Researcher: The target is a short-chain dehydrogenase from Streptomycetaceae. Its site combines exposed strands with flanking helices, and the binder is a 63-residue minibinder.

Target sequence: MAGICADEPLTMLVNNAGVAHYMPLAELPADKARELVHVKVVAPTLLTRAAVAGMQERGEGKIVNVAGMIAFSGPADKSVMPRRAVYAGSLAHLVAMSQTLSAELADTGVQVQALCPGVVATEFHSRQGIDMSVVPRMSADDVVTAGLRGLELGEVVCAPGVEDTGLLDAVFRADLAAFGGQSPELASRYRAG

Starting binder: SGAVGVAQLASGKILELEVRPDGSIVLISKIETPFKKPPLLMEDEDYVYVRVDDDTTARIRKR

Co-folded model of the target and the binder:
């Protein structure tokens, strides 16, 4: 990274590669699964790792991980969404990594955002082989506008198509409550009797 | 091959970066821009979009 930048400050990193595969996991070729994981997990991890040390040292930097609302679609029924386990899981990784790193870098002057543009699936019935490129979606200009405004607002998860910010906030609050409420005792629902 | 990330330098230069399977980071391209503020990038299947000012989005072909 340093040689590539010629010691000039790197001020913004955007992890934005767009590869998606919509098919049953058993039918996903190994090379396509590796491609998804490489593009949405490995590459953002290594690029962020390489960029973050200099940003921390200077006390300034922005990292935007372009994920997607599909990260939150895991429970959706196959009658509503095409099969996308590796894709959805890879995007969920980006969201979790972004939230965690943002908290670790709090007060450093470095911002980390998971930008989660959406897909409007309610007008379509999911089928084997449906072309997701025809699904209505927000314009690139509007997504960029939301991402930039989200950085100004200090948003860690930016969801341009979600009007009610309380929806995801409630999920993340429940996650922390579950994590903090753990006990070394086996939960009673797993005990005989 | 293809770009997997984009970085902006303080000068406004935009770097298109690839991470190879072995984990090495490779510079794919360097793009000069008249604007010094960092842009936000978006993508579709064929393009990466870079905001270069409030009213202008540049488009970079993927691969």
């Amino acid at each position: 990274m340093a040689g590539i930048c010629a010691d000039e400050p790197l001020t913004m990193l955007v992890n934005n590669a767009g590869v998606a595969h919509y098919m049953p996991l058993a039918e996903l070729p190994a090379d396509k699964a590796r491609e998804l994981v490489h593009v949405k997990v490995v590459a953002p991890t290594l690029l962020t790792r390489a960029a973050v040390a200099g940003m921390q040292e200077r006390g300034e930097g922005k990292i935007v991980n372009v994920a997607g609302m599909i990260a939150f679609s895991g429970p959706a029924d196959k009658s509503v969404m095409p099969r996308r386990a590796v894709y959805a899981g890879s995007l969920a990784h980006l969201v979790a990594m972004s939230q965690t790193l943002s908290a670790e870098l709090a007060d450093t002057g470095v911002q980390v955002q998971a930008l989660c543009p959406g897909v409007v699936a309610t007008e379509f019935h999911s089928r084997q082989g449906i072309d997701m490129s025809v699904v209505p979606r927000m314009s690139a200009d509007d997504v960029v506008t939301a991402g930039l405004r989200g950085l100004e607002l200090g948003e860690v998860v930016c969801a341009p198509g979600v009007e009610d910010t309380g929806l995801l906030d409630a999920v993340f609050r429940a996650d922390l409550a579950a994590f903090g409420g753990q006990s070394p005792e086996l939960a009673s629902r797993y005990r005989a009797g | 091959s293809g770009a997997v990330g984009v970085a902006q330098l303080a000068s406004g230069k935009i770097l298109e970066l690839e991470v190879r399977p072995d984990g090495s980071i490779v510079l794919i391209s360097k793009i000069e821009t008249p604007f010094k503020k960092p842009p936000l990038l978006m993508e579709d299947e064929d393009y990466v979009y870079v905001r270069v000012d409030d009213d202008t989005t540049a488009r970079i072909r993927k691969r």

Modeller: Every structure and binding outcome here comes from prediction, and none has been measured. Mutations always refer to the binder, and each round is compared with the baseline, the best design so far.

Researcher: What does Val19Ser + Glu43Thr do?

Modeller: Predicted binding is about the same, so the baseline stays. On the binder's second strand, Ser19 keeps valine's backbone hydrogen bond to target His38 but loses packing against His38 and Leu46. On the fourth strand, Thr43 trades packing on target Asn16 and Ala17 for a backbone hydrogen bond to Asn16, which may compensate.

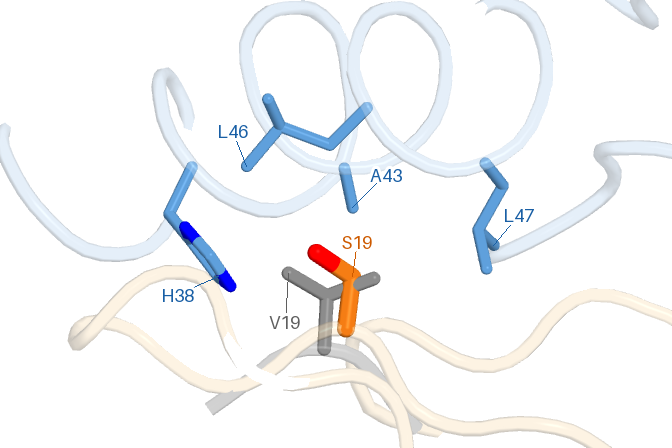
Val19Ser beside target His38, Ala43, Leu46 and Leu47, with the old side chain gray, the new one orange and target residues blue. Throughout, dashed lines are the polar contacts of just the one model drawn; the text goes by what most predictions agree on, which may be fewer bonds.

Researcher: And Val6Trp + Lys13Asn?

Modeller: Expected affinity is essentially unchanged. Position 6, on the first strand, pairs with target Val14 through its backbone, which tryptophan can do as well as valine. Lys13 only grazes target Glu8, so asparagine has little to lose.

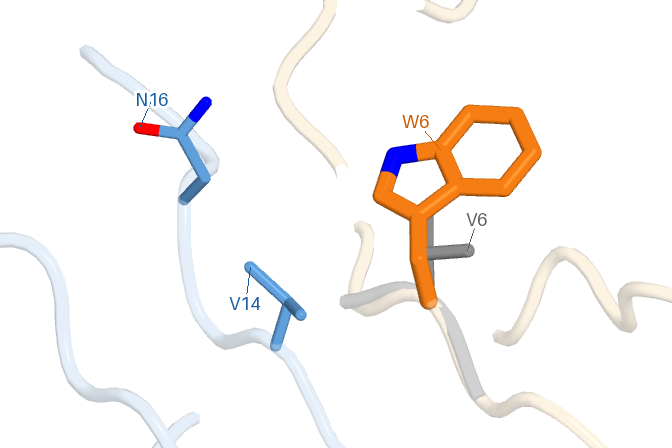
Val6Trp with target Val14 and Asn16.

Researcher: What about Ala7Gly + Ala10Val + Leu17Gln?

Modeller: The design is predicted to bind far more weakly, and the model cannot place it reliably. In the baseline, Ala7 rests on target Leu10, Ala10 pairs with target Pro9, and Leu17 covers target Met1 and Leu47. Glycine could loosen the first strand, and polar glutamine suits that oily patch poorly, but neither can be singled out.

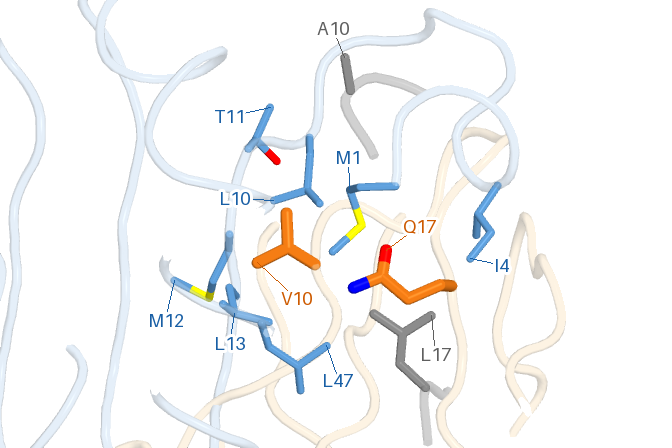
Ala10Val and Leu17Gln overlaid on the earlier design's pose, near target Met1, Leu10 and Leu47.

Researcher: How does Leu9Ile + Glu43Ser + Thr57Ile fare?

Modeller: Modelled binding holds level, and nothing is kept. Ile9, ending the first strand, exchanges target Cys5 for Pro9 while staying on Glu8 and Leu10. Ser43 makes a backbone hydrogen bond to target Asn16. On the sixth strand, Ile57 replaces a hydrogen bond to target Asp141 with packing on Val144 and Thr145. These trades seem to balance.

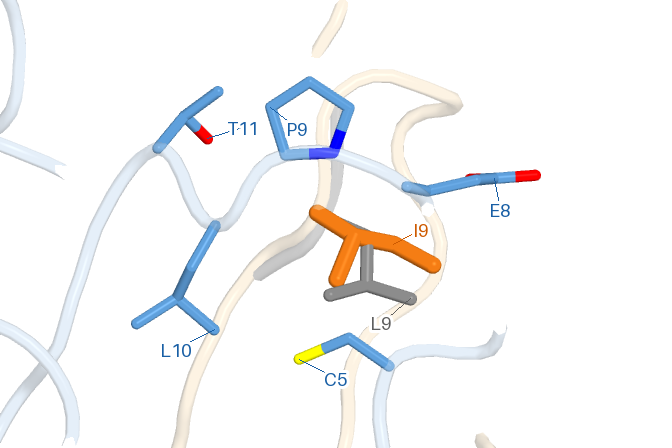
Leu9Ile among target Cys5, Glu8, Pro9 and Leu10.

Researcher: What happens with Leu41Lys + Lys62Pro + Arg63Tyr?

Modeller: Predicted affinity hardly moves. Leu41, on the fourth strand, only brushes the target, and lysine settles against target Asn16. Positions 62 and 63 lie in the tail, without lasting contacts before or after. Binder Arg51 loses its hold on target Val144, Thr145 and Leu148, at no evident net cost.

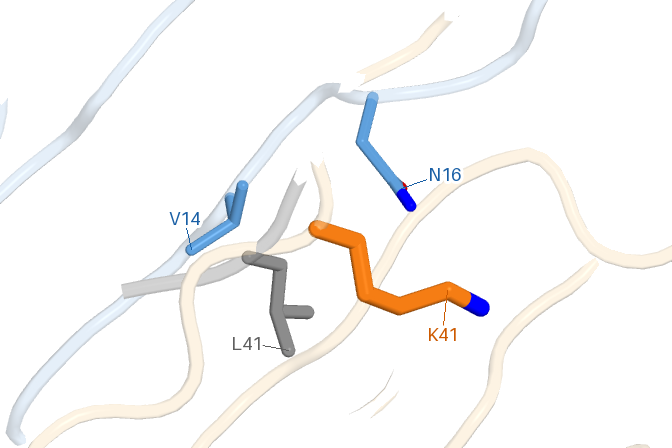
Leu41Lys near target Val14 and Asn16.

Researcher: And Gln8Glu + Glu43Phe?

Modeller: This pair is predicted to improve binding and becomes the baseline. Glu8 preserves glutamine's backbone pairing with target Thr11 and Met12. Phe43 gives up target Ala17 but packs on Val14 and Asn16, adding a backbone hydrogen bond to Asn16. Threonine and serine also made that bond without a net gain, so the ring covering Val14 is a plausible contributor, though Glu8 may share the credit.

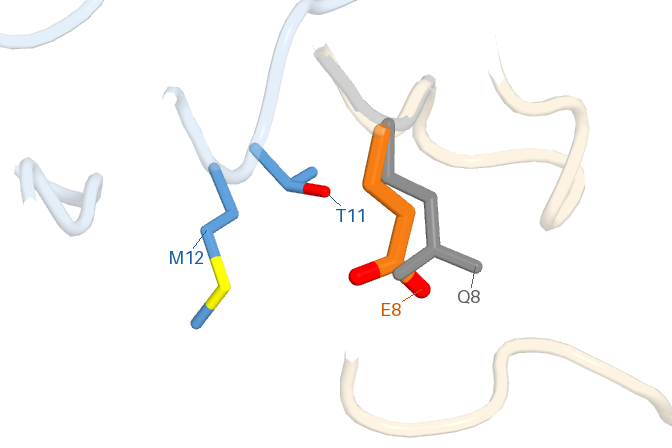
Gln8Glu alongside target Thr11 and Met12.

Researcher: What comes of Val6Arg + Ala7Phe?

Modeller: The modelled interface deteriorates sharply. Arg6 still pairs with target Val14, and Phe7 reaches beyond target Leu10 to Met1, Leu13, Leu47 and Ala51. Those added contacts don't explain the decline. The ring may crowd a space suited to alanine, or arginine's charge may be unwelcome.

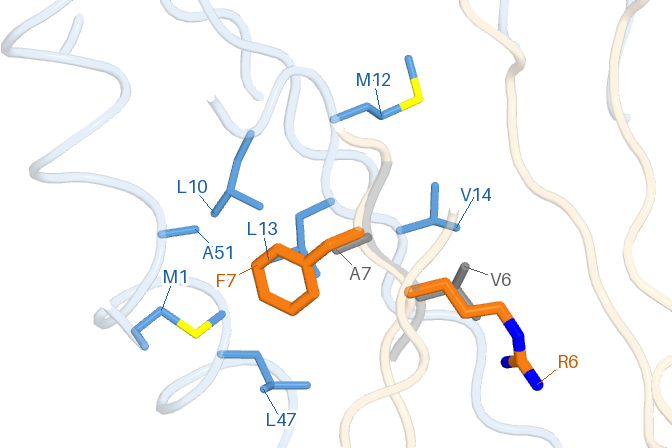
Ala7Phe and Val6Arg near target Leu10, Leu13, Val14 and Leu47.

Researcher: What about Pro39Leu + Leu40Phe + Leu41Met?

Modeller: They are expected to enhance affinity, and all three join the baseline. The fourth strand shifts its register. Beforehand, Leu40 lies on target Val14 while Leu41 occupies a pocket formed by target Val64, Val144, Gly147 and Leu148. Now Phe40 takes that pocket, also reaching Leu115 and Leu151, and Met41 covers target Met12 and Val14. Leu39 retains proline's contact with target Leu148. Filling this hydrophobic pocket more completely probably helps, although the mutations arrive together.

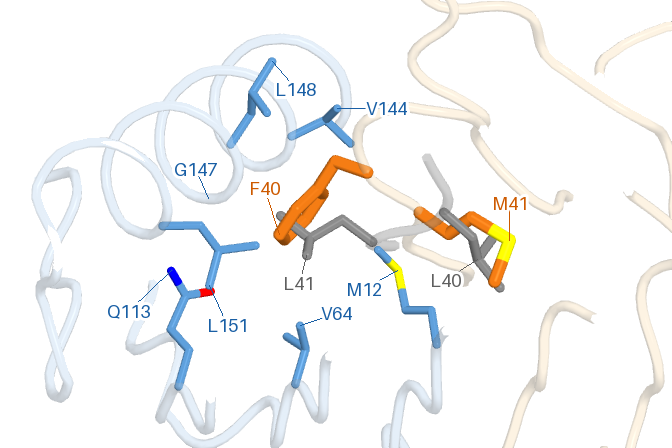
Leu40Phe and Leu41Met near target Met12, Val64, Val144 and Leu148, with the old binder overlaid on the new pose.

Researcher: How about Leu27Tyr + Lys37His + Phe40Met?

Modeller: They are predicted to impair binding severely. Met40 stays in the pocket but no longer reaches target Leu115 or Leu151. On the third strand, Tyr27 loses leucine's contact with target Ile4. Loop position 37 has no persistent partner either way. Weaker packing in two hydrophobic patches is the likely cause.

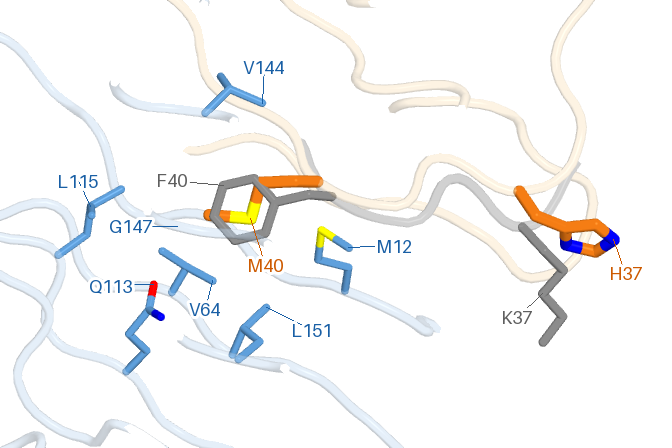
Phe40Met and Lys37His with target Val64, Leu115, Val144 and Leu151.

Researcher: And Phe43Glu + Arg51Gln?

Modeller: The pair is expected to reduce affinity greatly. Glu43 keeps the backbone bond to target Asn16 but loses the ring's packing on Val14 and Asn16. On the fifth strand, neutral Gln51 packs on target Val144 and Leu148 but forfeits arginine's salt bridge to Asp141 and hydrogen bond to Thr145. Either loss could matter.

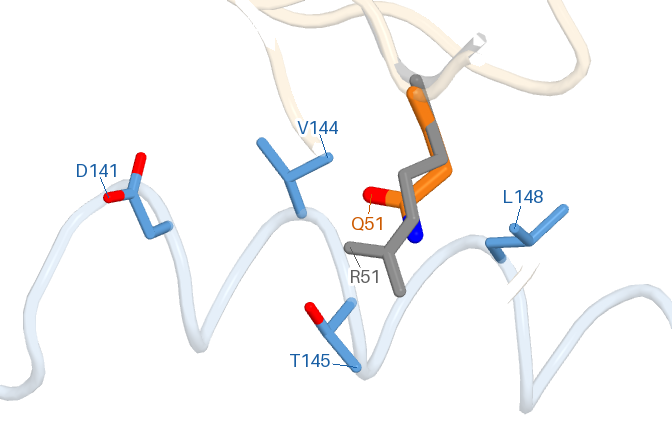
Arg51Gln facing target Asp141, Val144, Thr145 and Leu148.

Researcher: What does Lys37Met + Phe40Trp + Phe43Tyr do?

Modeller: This variant is predicted to bind much more weakly. Yet Trp40 keeps the pocket contacts and adds hydrogen bonds to target Gln113 and Gly147, Tyr43 adds bonds to the target backbone at Asn16 and Ala17, and Met37 finds target Thr11. Meanwhile, binder Val4 loses its pairing with target Asn16 and its packing on Ala17 and Val39. The larger rings may displace the first strand at a cost the new bonds cannot repay.

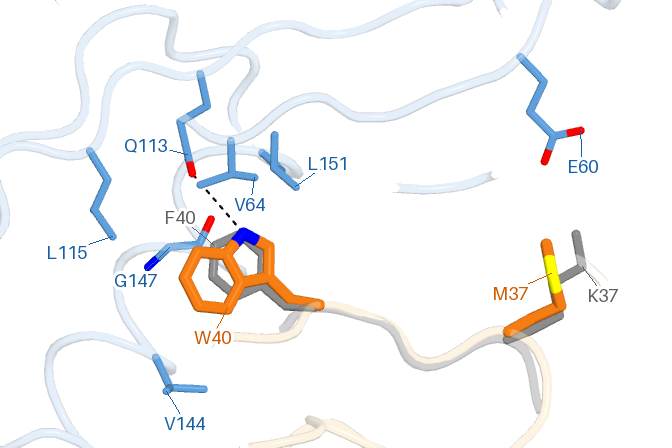
Phe40Trp and Lys37Met near target Glu60, Val64, Gln113 and Gly147.

Researcher: What about Glu8Lys + Gly23Ala + Thr57Ile?

Modeller: They are predicted to diminish binding. Lys8 keeps the backbone pairing and packs on target Met12, but loses glutamate's side-chain hydrogen bond to Thr11. Position 23 still only skims target Leu46. Ile57 drops threonine's hydrogen bond to target Asp141, and binder Arg51's salt bridge there disappears too. Since Ile57 was tolerated earlier, the combined polar losses are a likelier explanation than that mutation alone.

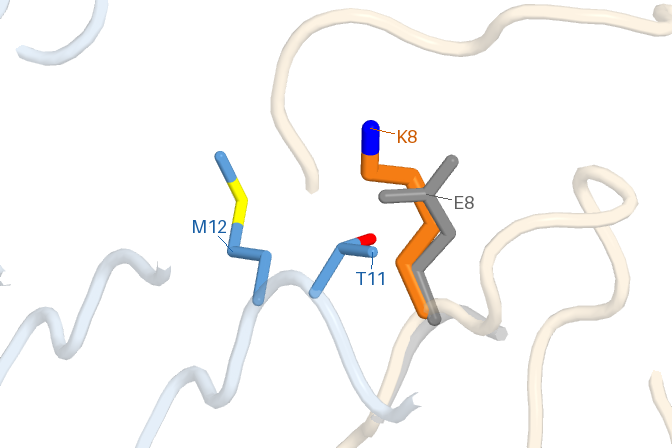
Glu8Lys beside target Thr11 and Met12.

Researcher: And Leu9Val + Ile14Val + Phe43Glu?

Modeller: The modelled interface deteriorates. The shorter Val9 touches target Glu8 and Pro9 but misses Cys5 and Leu10. Position 14 remains off the interface. Glu43 again gives up packing on target Val14 and Asn16, and binder Val4 again loses its pairing with Asn16, suggesting that Phe43 helps support that end of the site.

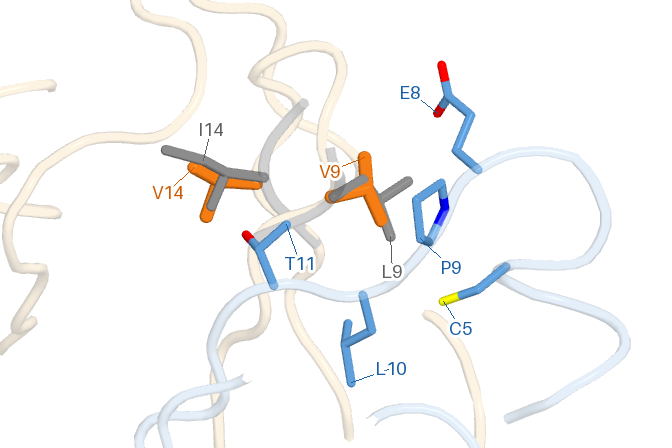
Leu9Val and Ile14Val with target Cys5, Glu8, Pro9 and Leu10.

Researcher: How does Leu39Val + Phe40Ile turn out?

Modeller: The design is predicted to bind more weakly. Val39 moves from target Leu148 to Met12, and Ile40 leaves the pocket for target Met12 and Val14. Binder Met41 takes over part of the pocket. The strand appears to slip back toward its earlier register, perhaps because isoleucine cannot fill the space as phenylalanine does.

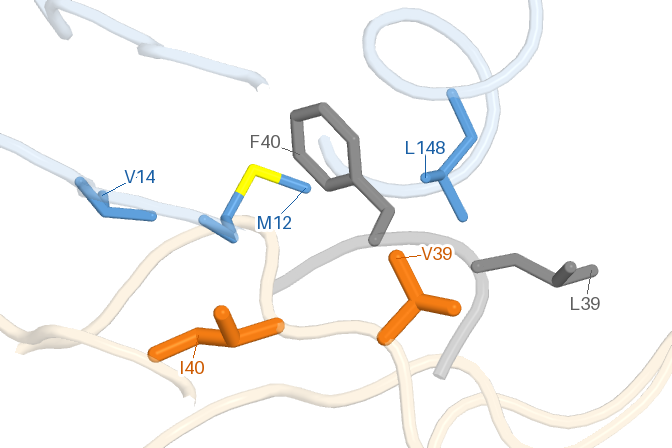
Phe40Ile and Leu39Val near target Met12, Val14 and Leu148, with the old binder overlaid on the new pose.

Researcher: What happens with Leu9Gln + Leu39Ala?

Modeller: They are expected to reduce affinity. Gln9 hydrogen-bonds to target Asp7 and Glu8 but abandons Cys5 and Leu10. Ala39 still touches target Leu148 and gains a backbone bond to target Lys62. New salt bridges also form nearby, but such exposed polar contacts compete with water and may not replace the burial leucine provides.

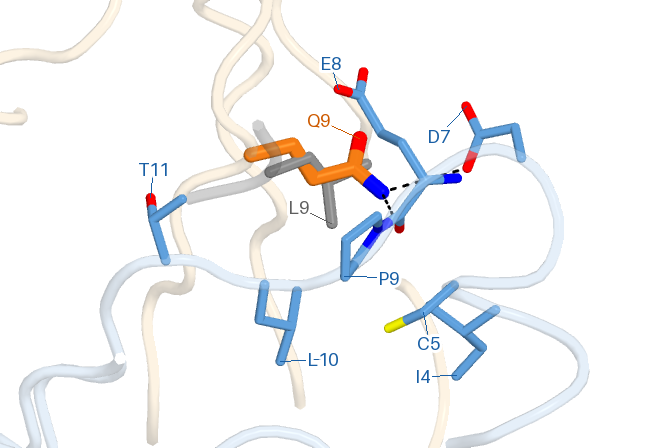
Leu9Gln among target Cys5, Asp7, Glu8 and Leu10.

Researcher: And Gly5Ala + Pro38Val?

Modeller: This pair is predicted to boost binding, so it is carried forward. Gly5 scarcely meets target Val14 and Leu47, whereas Ala5 packs on target Asn15, and neighbouring binder Val6 now packs on Val14. Loop residue 38 goes from no stable contact to a light touch on target Met12. Alanine's methyl and reduced flexibility may steady the first strand, though Val38 could contribute.

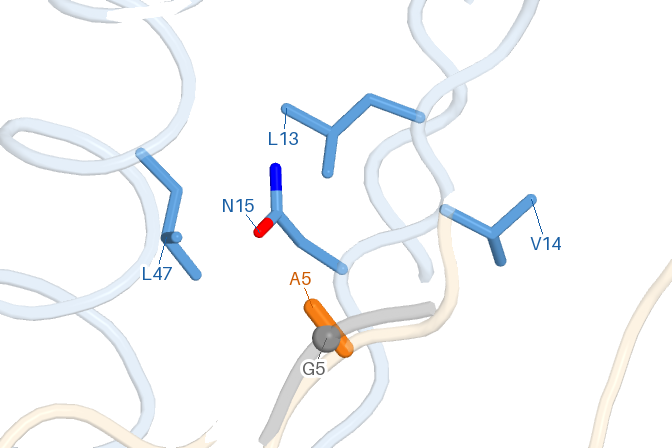
Gly5Ala near target Leu13, Val14, Asn15 and Leu47.

Researcher: What about Leu9Trp + Gly23Ser?

Modeller: They are predicted to impair binding. Trp9 loses leucine's packing on target Cys5, Glu8 and Leu10, only grazing Pro9 and Thr11. Ser23, like glycine, hardly reaches target Leu46. Binder Val4 also loses its pairing with target Asn16, so the bulky ring may unsettle the whole strand.

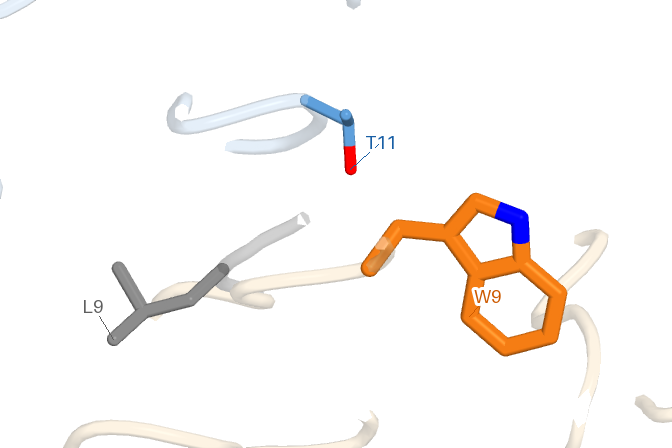
Leu9Trp near target Thr11, with the old binder overlaid on the new pose.

Researcher: And Glu8Asp + Ser11Arg + Thr57Val?

Modeller: The variant is predicted to bind far more weakly. Asp8 loses the backbone pairing with target Thr11 and Met12 that glutamine, glutamate and lysine all maintain. Aspartate favors strands poorly, which may explain this. In the following loop, Arg11 replaces serine's hydrogen bonds to target Glu8 with a salt bridge, while Val57 touches target Asp141 without bonding to it. Either could add to the decline.

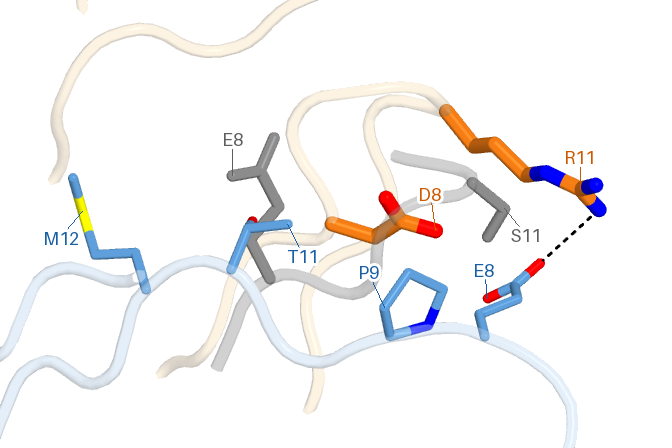
Glu8Asp and Ser11Arg with target Glu8, Pro9, Thr11 and Met12.

Researcher: Which design comes out best overall?

Modeller: It carries Gly5Ala + Gln8Glu + Pro38Val + Pro39Leu + Leu40Phe + Leu41Met + Glu43Phe. It is predicted to bind far more tightly than the start, with a confidently modelled interface.

Final binder: SGAVAVAELASGKILELEVRPDGSIVLISKIETPFKKVLFMMFDEDYVYVRVDDDTTARIRKR

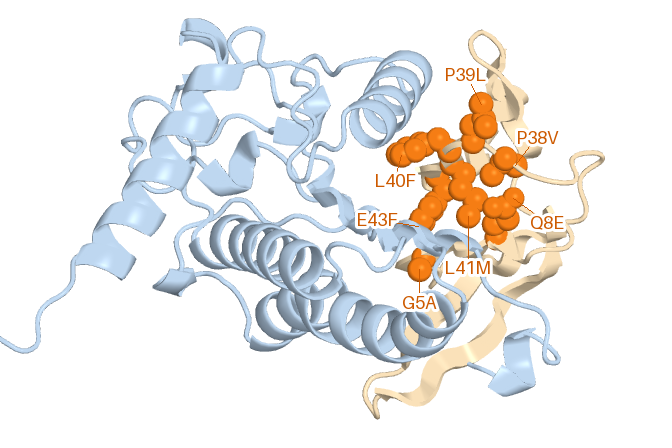
The whole final complex, with the target pale blue, the binder pale orange and side chains that differ from the start as orange spheres.

Researcher: So what does this target want from a binder?

Modeller: The predictions favor a first strand whose backbone pairs with the target from Pro9 to Asn16, through binder positions 4, 6, 8 and 10. They favor alanine at 5 and 7, glutamate at 8, and leucine or isoleucine at 9. Binder Leu17, Ile25 and Leu27 supply hydrophobic cover for target Met1, Ile4 and Leu47.

On the fourth strand, they favor Phe40 in the pocket between target Val64 and Leu151, flanked by Leu39 and Met41, with Phe43 over target Val14 and Asn16. Binder Arg51 and Thr57 provide polar partners for target Asp141.

Most mutations are seen only in combination, but the predictions argue against bulk at 7, aspartate at 8, a shorter, polar or oversized residue at 9, and replacing either phenylalanine. Extra contacts appear to be a poor bargain when they cost strand pairing or hydrophobic fit.